Biochemist: The target is a methyltransferase type 11 domain-containing protein from an Acidobacteriota bacterium.

Target sequence: MPWFRKTAPADPLAVSMTGVKLGDRVLVIGAGDPALIAALGAKAGLTGTTCGVDSDESRVEHARHAVEREGVLADFTRAPLSMLPYDDASFDIVVIRDALPSLAPEDRMRCLRETRRVLRTGGRVMVIETAARAGIAVLISRRTMNEQYVKTGGAKRALEAERFLAVRVLAEREGLVFVEGAKR

Starting minibinder: SRPFTDREREYAREYEDVVREYLAARRDGDERRAAELRAELERFVERARRSGMRRLYRKLRRTLRRLR

Predicted complex (target, then binder):
């Protein structure tokens, strides 16, 4: 890690849009935004629970270190996102941070099924994604998966297909897209 | 697990405030104040243990062990 790299502050909009409150049990899928995980963990507090999961060991270890540096208790696990290492109904809210576009369609489906499984009845999922942009940034093998995901309706369509309710795009602001769904 | 009580939530918030003060003292290089604050955190943890707040005690202890 470059010596100039510090954990950027969490995007205040991203934090507020999740609606995490004191005592919540929170899972963050995708460990590429450690500042978000730390901020959500601080909001949930010690009477809540905060977990982070990613399939990439490097992102997990980086996030673990960054969140510990902030004095926030969170539990980090490396696991395939298609098979989450948590019990049914363990969380009040699941936040998915930029983890869906890079998954193959089958793994994306399984990740969302697992998200639904680990949420309690009445729990919420919040998908937070960097807004899709046209142009040269899509130059490699990832282009096909991300393009199809966006063309087929992105997080909104994916959540609907996996039987989340009240799915809606809450906002598209400051380069982020926010999509919410609920578990009945 | 049962929800934490209002008293447990308040206790946890007070502990978290002291954690933030501790981290600030460490960043400022104020070693004497950091040591005093760490001792206070240790008293929070022990008091939770003695008071039978078992789940909260474990969370407070884990936080303290992760602090440098």
């Amino acid at each position: 890690m470059p010596w100039f790299r510090k954990t950027a502050p969490a995007d205040p909009l991203a934090v507020s849009m999740t609606g995490v409150k004191l005592g919540d049990r929170v899972l963050v899928i995708g460990a590429g935004d450690p500042a978000l995980i730390a901020a959500l963990g601080a909001k949930a507090g010690l009477t809540g629970t905060t977990c982070g999961v990613d399939s990439d060991e490097s992102r997990v270890e980086h996030a673990r270190h960054a969140v510990e540096r902030e004095g926030v208790l969170a539990d980090f696990t490396r696991a395939p996102l298609s098979m989450l290492p948590y019990d049914d109904a363990s969380f009040d809210i699941v936040v998915i941070r930029d983890a869906l576009p890079s998954l193959a369609p089958e793994d994306r489906m399984r990740c969302l099924r697992e998200t639904r499984r680990v949420l309690r009845t009445g729990g919420r999922v919040m998908v937070i994604e960097t807004a899709a942009r046209a142009g040269i940034a899509v130059l490699i093998s990832r282009r096909t998966m991300n393009e199809q995901y966006v063309k087929t309706g992105g997080a909104k369509r994916a959540l609907e297909a996996e039987r989340f309710l009240a799915v809606r795009v809450l906002a598209e602001r400051e380069g982020l897209v926010f999509v919410e769904g609920a578990k009945r | 697990s049962r929800p934490f009580t209002d008293r447990e939530r308040e206790y946890a918030r007070e502990y978290e405030d002291v954690v933030r003060e501790y981290l600030a003292a460490r960043r400022d290089g104020d070693e004497r104040r950091a040591a005093e604050l760490r001792a206070e955190l240790e008293r929070f943890v022990e008091r939770a243990r003695r008071s039978g707040m078992r789940r909260l005690y474990r969370k407070l202890r884990r936080t303290l062990r992760r602090l440098r």

Structural biologist: All structures and binding outcomes here are computed predictions, with no measurements behind them.

Biochemist: The first design is Leu56Ile/Arg66Glu/Leu67His, in binder helix 3. Leu56 has no steady target contact, and Leu67 grazes target Gly71. Arg66 forms salt bridges with target Glu68 and Asp75, rests on Leu73 and hydrogen-bonds to the Ala74 backbone. Would this improve on our reference, the best design so far, currently the starting sequence?

Structural biologist: No, it is a predicted setback, with no reliable bound arrangement. Glutamate may be repelled by those acidic target residues, though the three replacements cannot be judged separately.

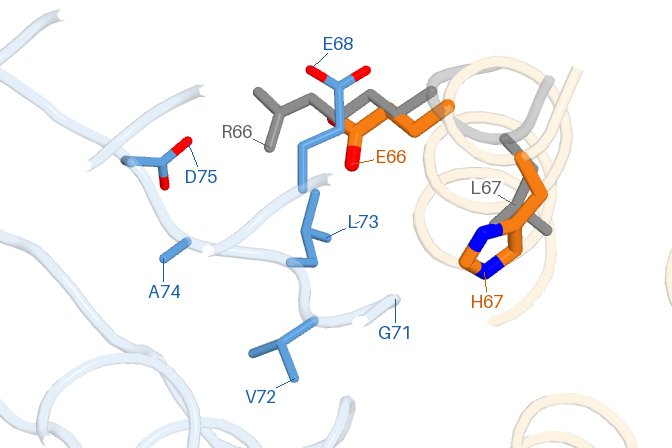
Arg66Glu/Leu67His near target Glu68, Gly71 and Asp75, with old side chains gray, new ones orange and target residues blue. Each close-up shows one of several predicted models, with close polar atoms joined by dashes; the discussion ignores those that don't recur across predictions.

Biochemist: Does Arg66Gln alone, replacing that same salt-bridging arginine, make a better or worse binder?

Structural biologist: A worse one, as modelled. Glutamine hydrogen-bonds to target Asp75 but cannot form salt bridges, which probably explains the decline. Elsewhere, binder Glu16, Leu23 and Thr63 gain packing contacts, while Lys59 and Arg62 lose theirs.

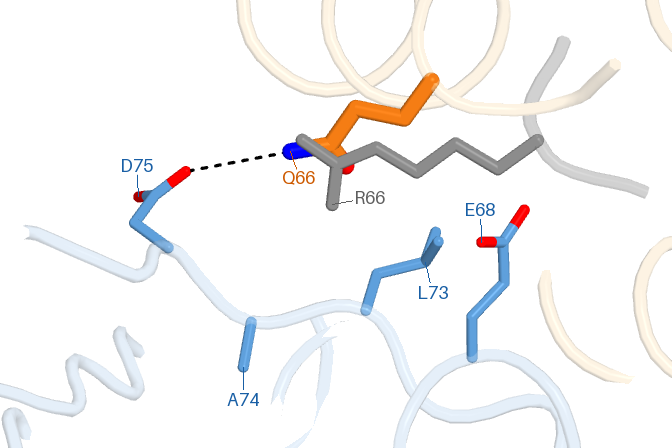
Arg66Gln beside target Glu68, Leu73, Ala74 and Asp75.

Biochemist: Binder Leu56 has no lasting contact with the target. Is Leu56Gln likely to hurt the interaction?

Structural biologist: Yes, it is predicted to hurt badly, leaving the binder's placement uncertain. Target contacts don't explain this; perhaps the helical bundle needs a hydrophobic residue here.

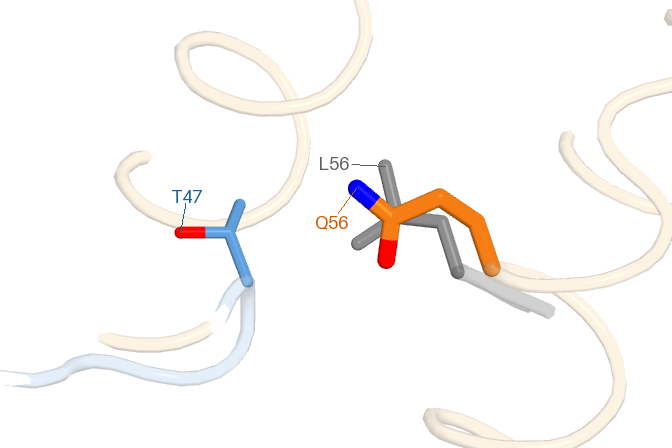
Leu56Gln with target Thr47.

Biochemist: Glu8, in binder helix 1, only brushes target Thr47. Is the Glu8Leu variant a stronger binder?

Structural biologist: No, it is predicted to be much weaker, and no convincing complex emerges. Such a marginal contact doesn't account for the loss.

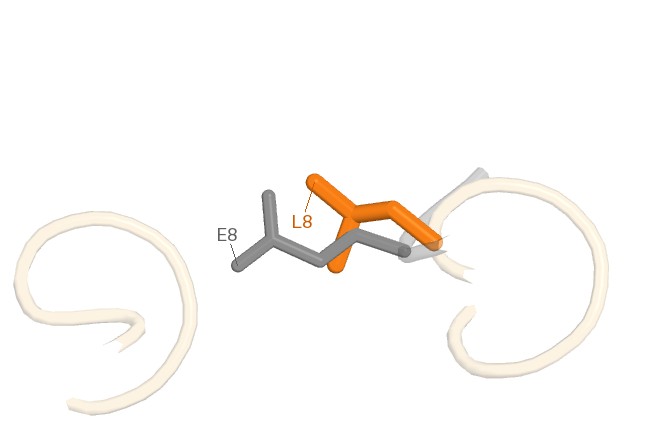
Glu8Leu, with no target residue close enough to draw.

Biochemist: Next is Arg13Ala/Arg26Lys/Arg66Gln. In binder helix 1, Arg13 grazes target Leu22 and Arg26 has no steady partner, while Arg66 has its salt bridges. Would swapping the reference for this design be an improvement?

Structural biologist: Yes, a predicted improvement, and it becomes the reference. Ala13 and Lys26 make no steady target contact, Gln66 lies against target Glu68, and binder Glu16 gains contact with target Gly45. Since Arg66Gln alone fares worse, one or both helix 1 replacements probably matter, but the contacts don't show how.

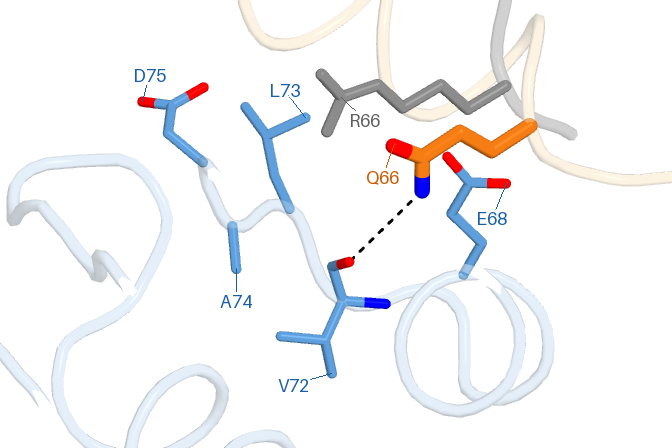
Arg66Gln near target Glu68, Val72, Leu73 and Asp75.

Biochemist: Asp28, in binder helix 1, has no steady target contact. Does Asp28Gly give a better or worse binder?

Structural biologist: A far better one in the prediction, so it is carried forward. Gly28 has no steady contact either, but neighboring Arg27 gains a salt bridge with target Glu70 and a hydrogen bond to the target Arg69 backbone. Glycine's flexibility, or the removal of a nearby negative charge, may free Arg27 to reach them.

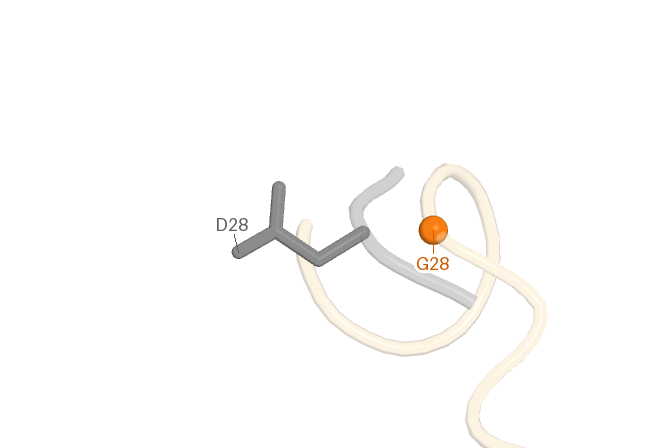
Asp28Gly, with no target residue within drawing range.

Biochemist: What do the residues replaced in Glu16Pro/Arg27Ala/Arg62Met touch, and is the change likely to hurt?

Structural biologist: Glu16 lies against target Gly45 and Leu46, hydrogen-bonding to the latter's backbone. Arg27 contacts target Phe4, Lys6, Arg69 and Glu70. Arg62, in helix 3, rests on target Leu73 and pairs with Asp75. Yes, predicted binding suffers greatly, with no dependable pose. Proline may distort helix 1, and neither alanine nor methionine can keep a salt bridge, but their shares are unknown.

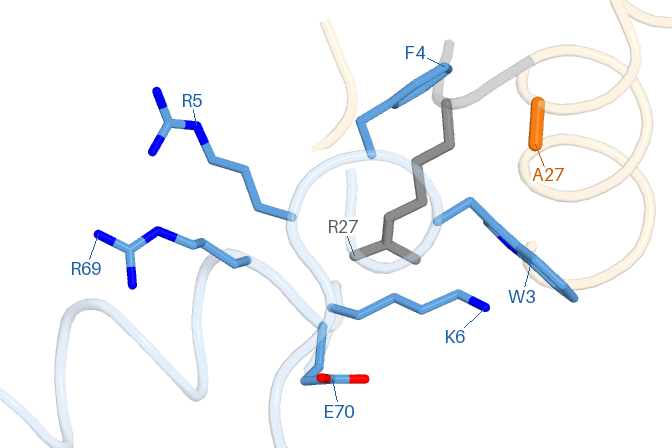
Arg27Ala near target Phe4, Lys6, Arg69 and Glu70.

Biochemist: Binder Phe4, in a loop, rests on target Thr47, which Glu8 brushes. Leu23, in helix 1, meets target Glu70. Is Phe4Trp/Glu8Leu/Leu23Val stronger?

Structural biologist: No, it is computed to be much weaker, without a clear docking position. Glu8Leu alone harms an earlier reference and could suffice here, so the other replacements remain unjudged.

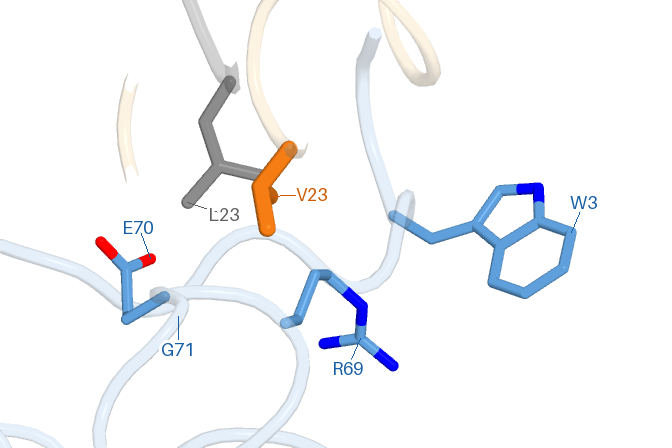
Leu23Val with target Trp3, Arg69, Glu70 and Gly71.

Biochemist: Binder Phe4 and helix 1's Arg9 both lean on target Thr47, while Arg62 engages target Leu73 and Asp75. Would Phe4Asn/Arg9Ser/Arg62Asn improve on the reference?

Structural biologist: No, it is a large predicted setback, and the bound arrangement is unresolved. These smaller polar residues plausibly sacrifice packing and a salt bridge, though none can be singled out.

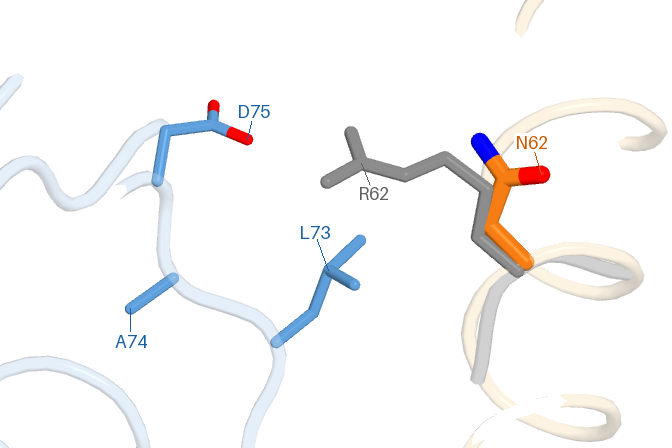
Arg62Asn, overlaid on the reference pose, near target Leu73, Ala74 and Asp75.

Biochemist: Lys59, in binder helix 3, lies against target Leu46 and Leu73 and hydrogen-bonds to the backbones of Leu46 and Gly48. Is the binder better or worse with Lys59Tyr?

Structural biologist: Far worse by prediction, with no trustworthy placement. A rigid aromatic ring probably cannot reproduce the backbone bonds made by lysine's flexible, charged tip.

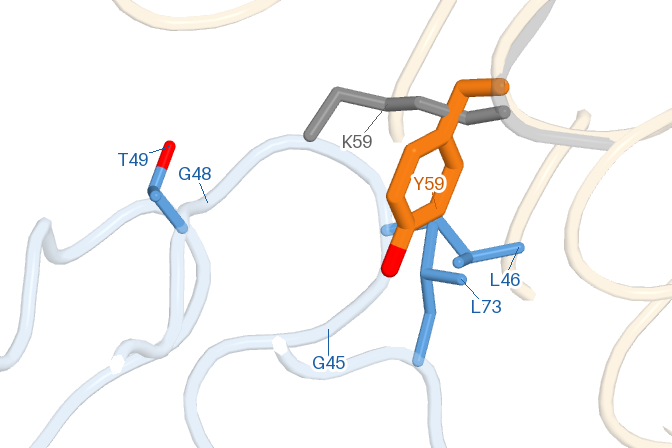
Lys59Tyr, overlaid on the reference pose, near target Leu46, Gly48 and Leu73.

Biochemist: Is Lys59Leu, replacing that same backbone-bonding lysine, likely to hurt?

Structural biologist: Yes, severely in the model, which again settles on no reliable complex. Leucine is hydrophobic, but its side chain cannot donate hydrogen bonds. Both results suggest that lysine's amino group and reach matter.

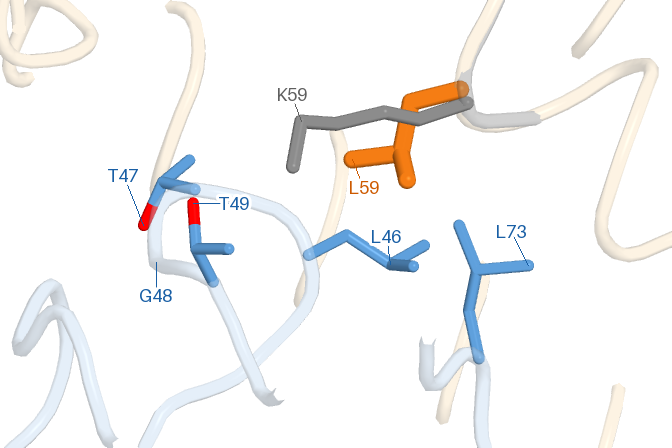
Lys59Leu, overlaid on the reference pose, near target Leu46, Thr47, Gly48 and Leu73.

Biochemist: Next door, binder Leu60 just skims target Leu46. Is Leu60Lys a stronger binder?

Structural biologist: No, expected binding is much weaker, and the pose is uncertain. The faint contact explains little; lysine may put a charge into the binder's own hydrophobic packing.

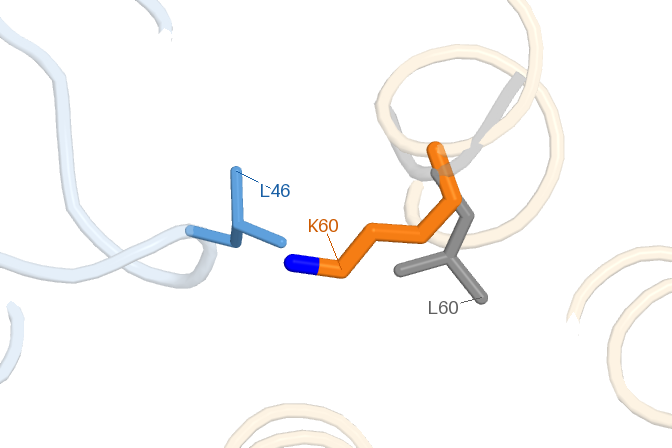
Leu60Lys, overlaid on the reference pose, beside target Leu46.

Biochemist: Thr63, in binder helix 3, lightly touches target Leu46, Gly71 and Leu73. Would switching to Thr63Leu improve our hit?

Structural biologist: Yes, it is a predicted improvement and becomes the reference. Leu63 settles against target Leu46 and Gly71. The larger nonpolar side chain probably fills space that threonine leaves open.

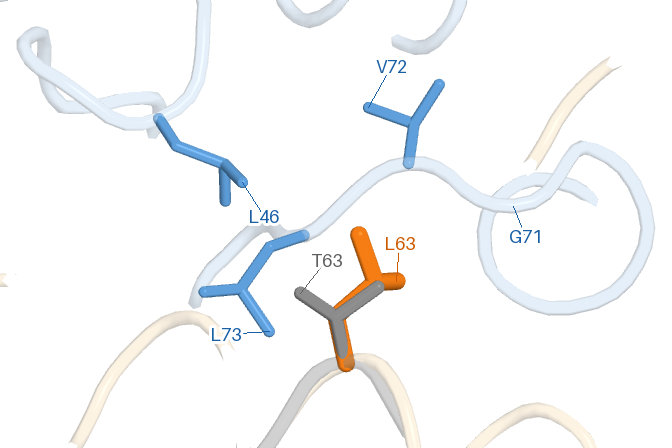
Thr63Leu among target Leu46, Gly71, Val72 and Leu73.

Biochemist: Binder Lys26 now rests on target Trp3. Glu16 still engages target Gly45 and Leu46, and Arg62 target Leu73 and Asp75. Does Glu16Leu/Lys26Arg/Arg62Val make the binder better or worse?

Structural biologist: Far worse, as computed. Leu16 still meets target Leu46, and Val62 target Leu73, but the backbone hydrogen bond, Gly45 contact and Asp75 salt bridge disappear. Arg26 has no steady partner. Packing alone seems a poor substitute for the polar bonds, although no replacement is isolated.

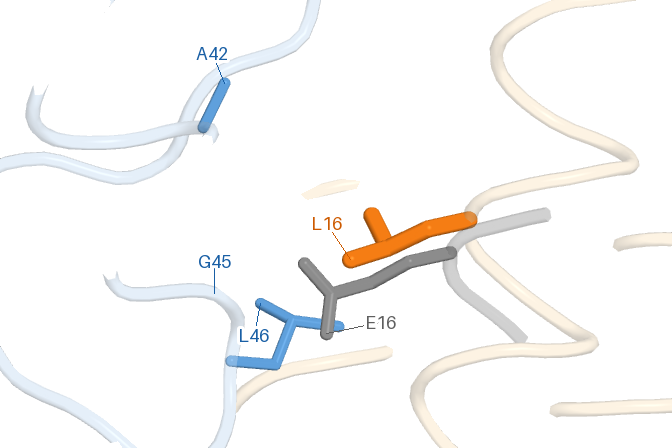
Glu16Leu near target Ala42, Gly45 and Leu46.

Biochemist: Binder Arg9 sits against target Thr47. Is Arg9Lys likely to hurt?

Structural biologist: No, predicted binding stays about the same, and the reference keeps arginine. Lys9 contacts target Thr47 and Leu22, suggesting that either long, positive side chain serves.

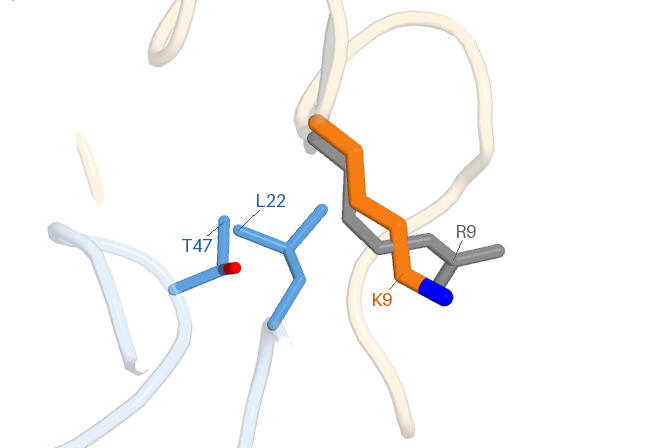
Arg9Lys with target Leu22 and Thr47.

Biochemist: Binder Arg27 bonds to target Arg69 and Glu70 and lies against the like-charged Lys6. Leu60 skims target Leu46, while Gln66 touches target Glu68 and hydrogen-bonds to the Val72 backbone. Is Arg27Glu/Leu60Ala/Gln66Met stronger?

Structural biologist: No, it is predicted to be weaker. Glu27 only grazes target Lys6, Ala60 has no steady contact, and Met66 meets target Glu68 and Gly71 without the hydrogen bond. Binder Arg9 also loses its packing against target Thr47. The missing polar bonds may outweigh any relief of repulsion, but the individual effects are unclear.

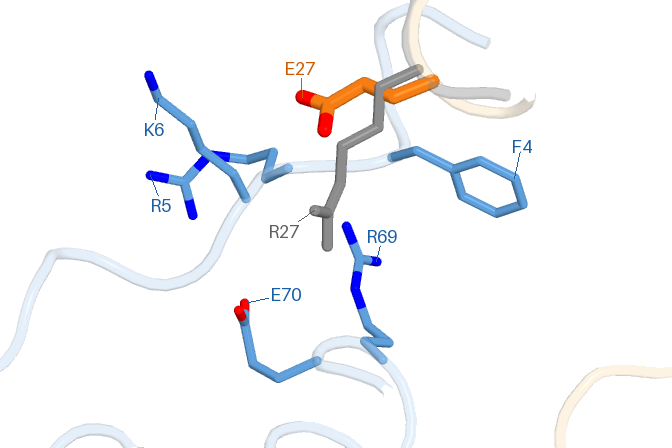
Arg27Glu near target Lys6, Arg69 and Glu70.

Biochemist: Which design is best overall?

Structural biologist: The one carrying Arg13Ala/Arg26Lys/Asp28Gly/Thr63Leu/Arg66Gln. It is predicted to bind far better than the start, with a confidently modelled interface.

Its sequence: SRPFTDREREYAAEYEDVVREYLAAKRGGDERRAAELRAELERFVERARRSGMRRLYRKLRRLLRQLR

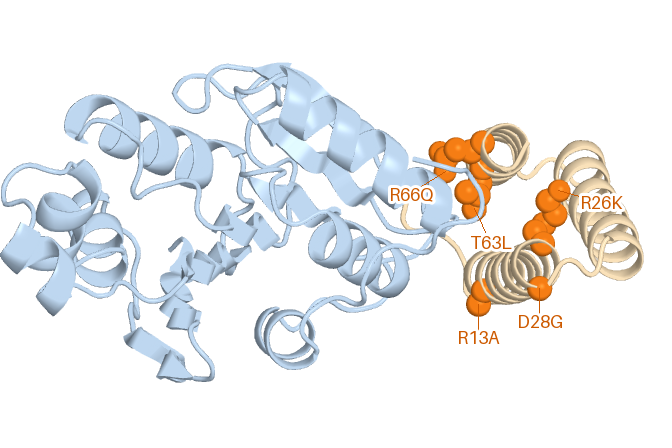
The whole final complex, with the target pale blue, the binder pale orange and side chains differing from the start as orange spheres.

Biochemist: What does this target want from a binder?

Structural biologist: The predictions favor packing around target Leu46, Gly71 and Leu73, secured by polar bonds. On the binder, that means leucine at 63, with Lys59 and Glu16 hydrogen-bonding to the target's loop backbone. Arg27 and Arg62 supply long, positive side chains for target Glu70 and Asp75, with Gly28 apparently helping Arg27. Binder Phe4, Tyr15, Val19, Leu23 and Lys26 add packing, and position 9 accepts arginine or lysine. At 66, arginine beats glutamine in the only direct comparison, although the best design carries glutamine.

The predictions disfavor tyrosine or leucine at 59, and combinations that strip away salt bridges and backbone bonds. They also warn against Glu8Leu, Leu56Gln and Leu60Lys: a residue that hardly meets the target is not necessarily free to change.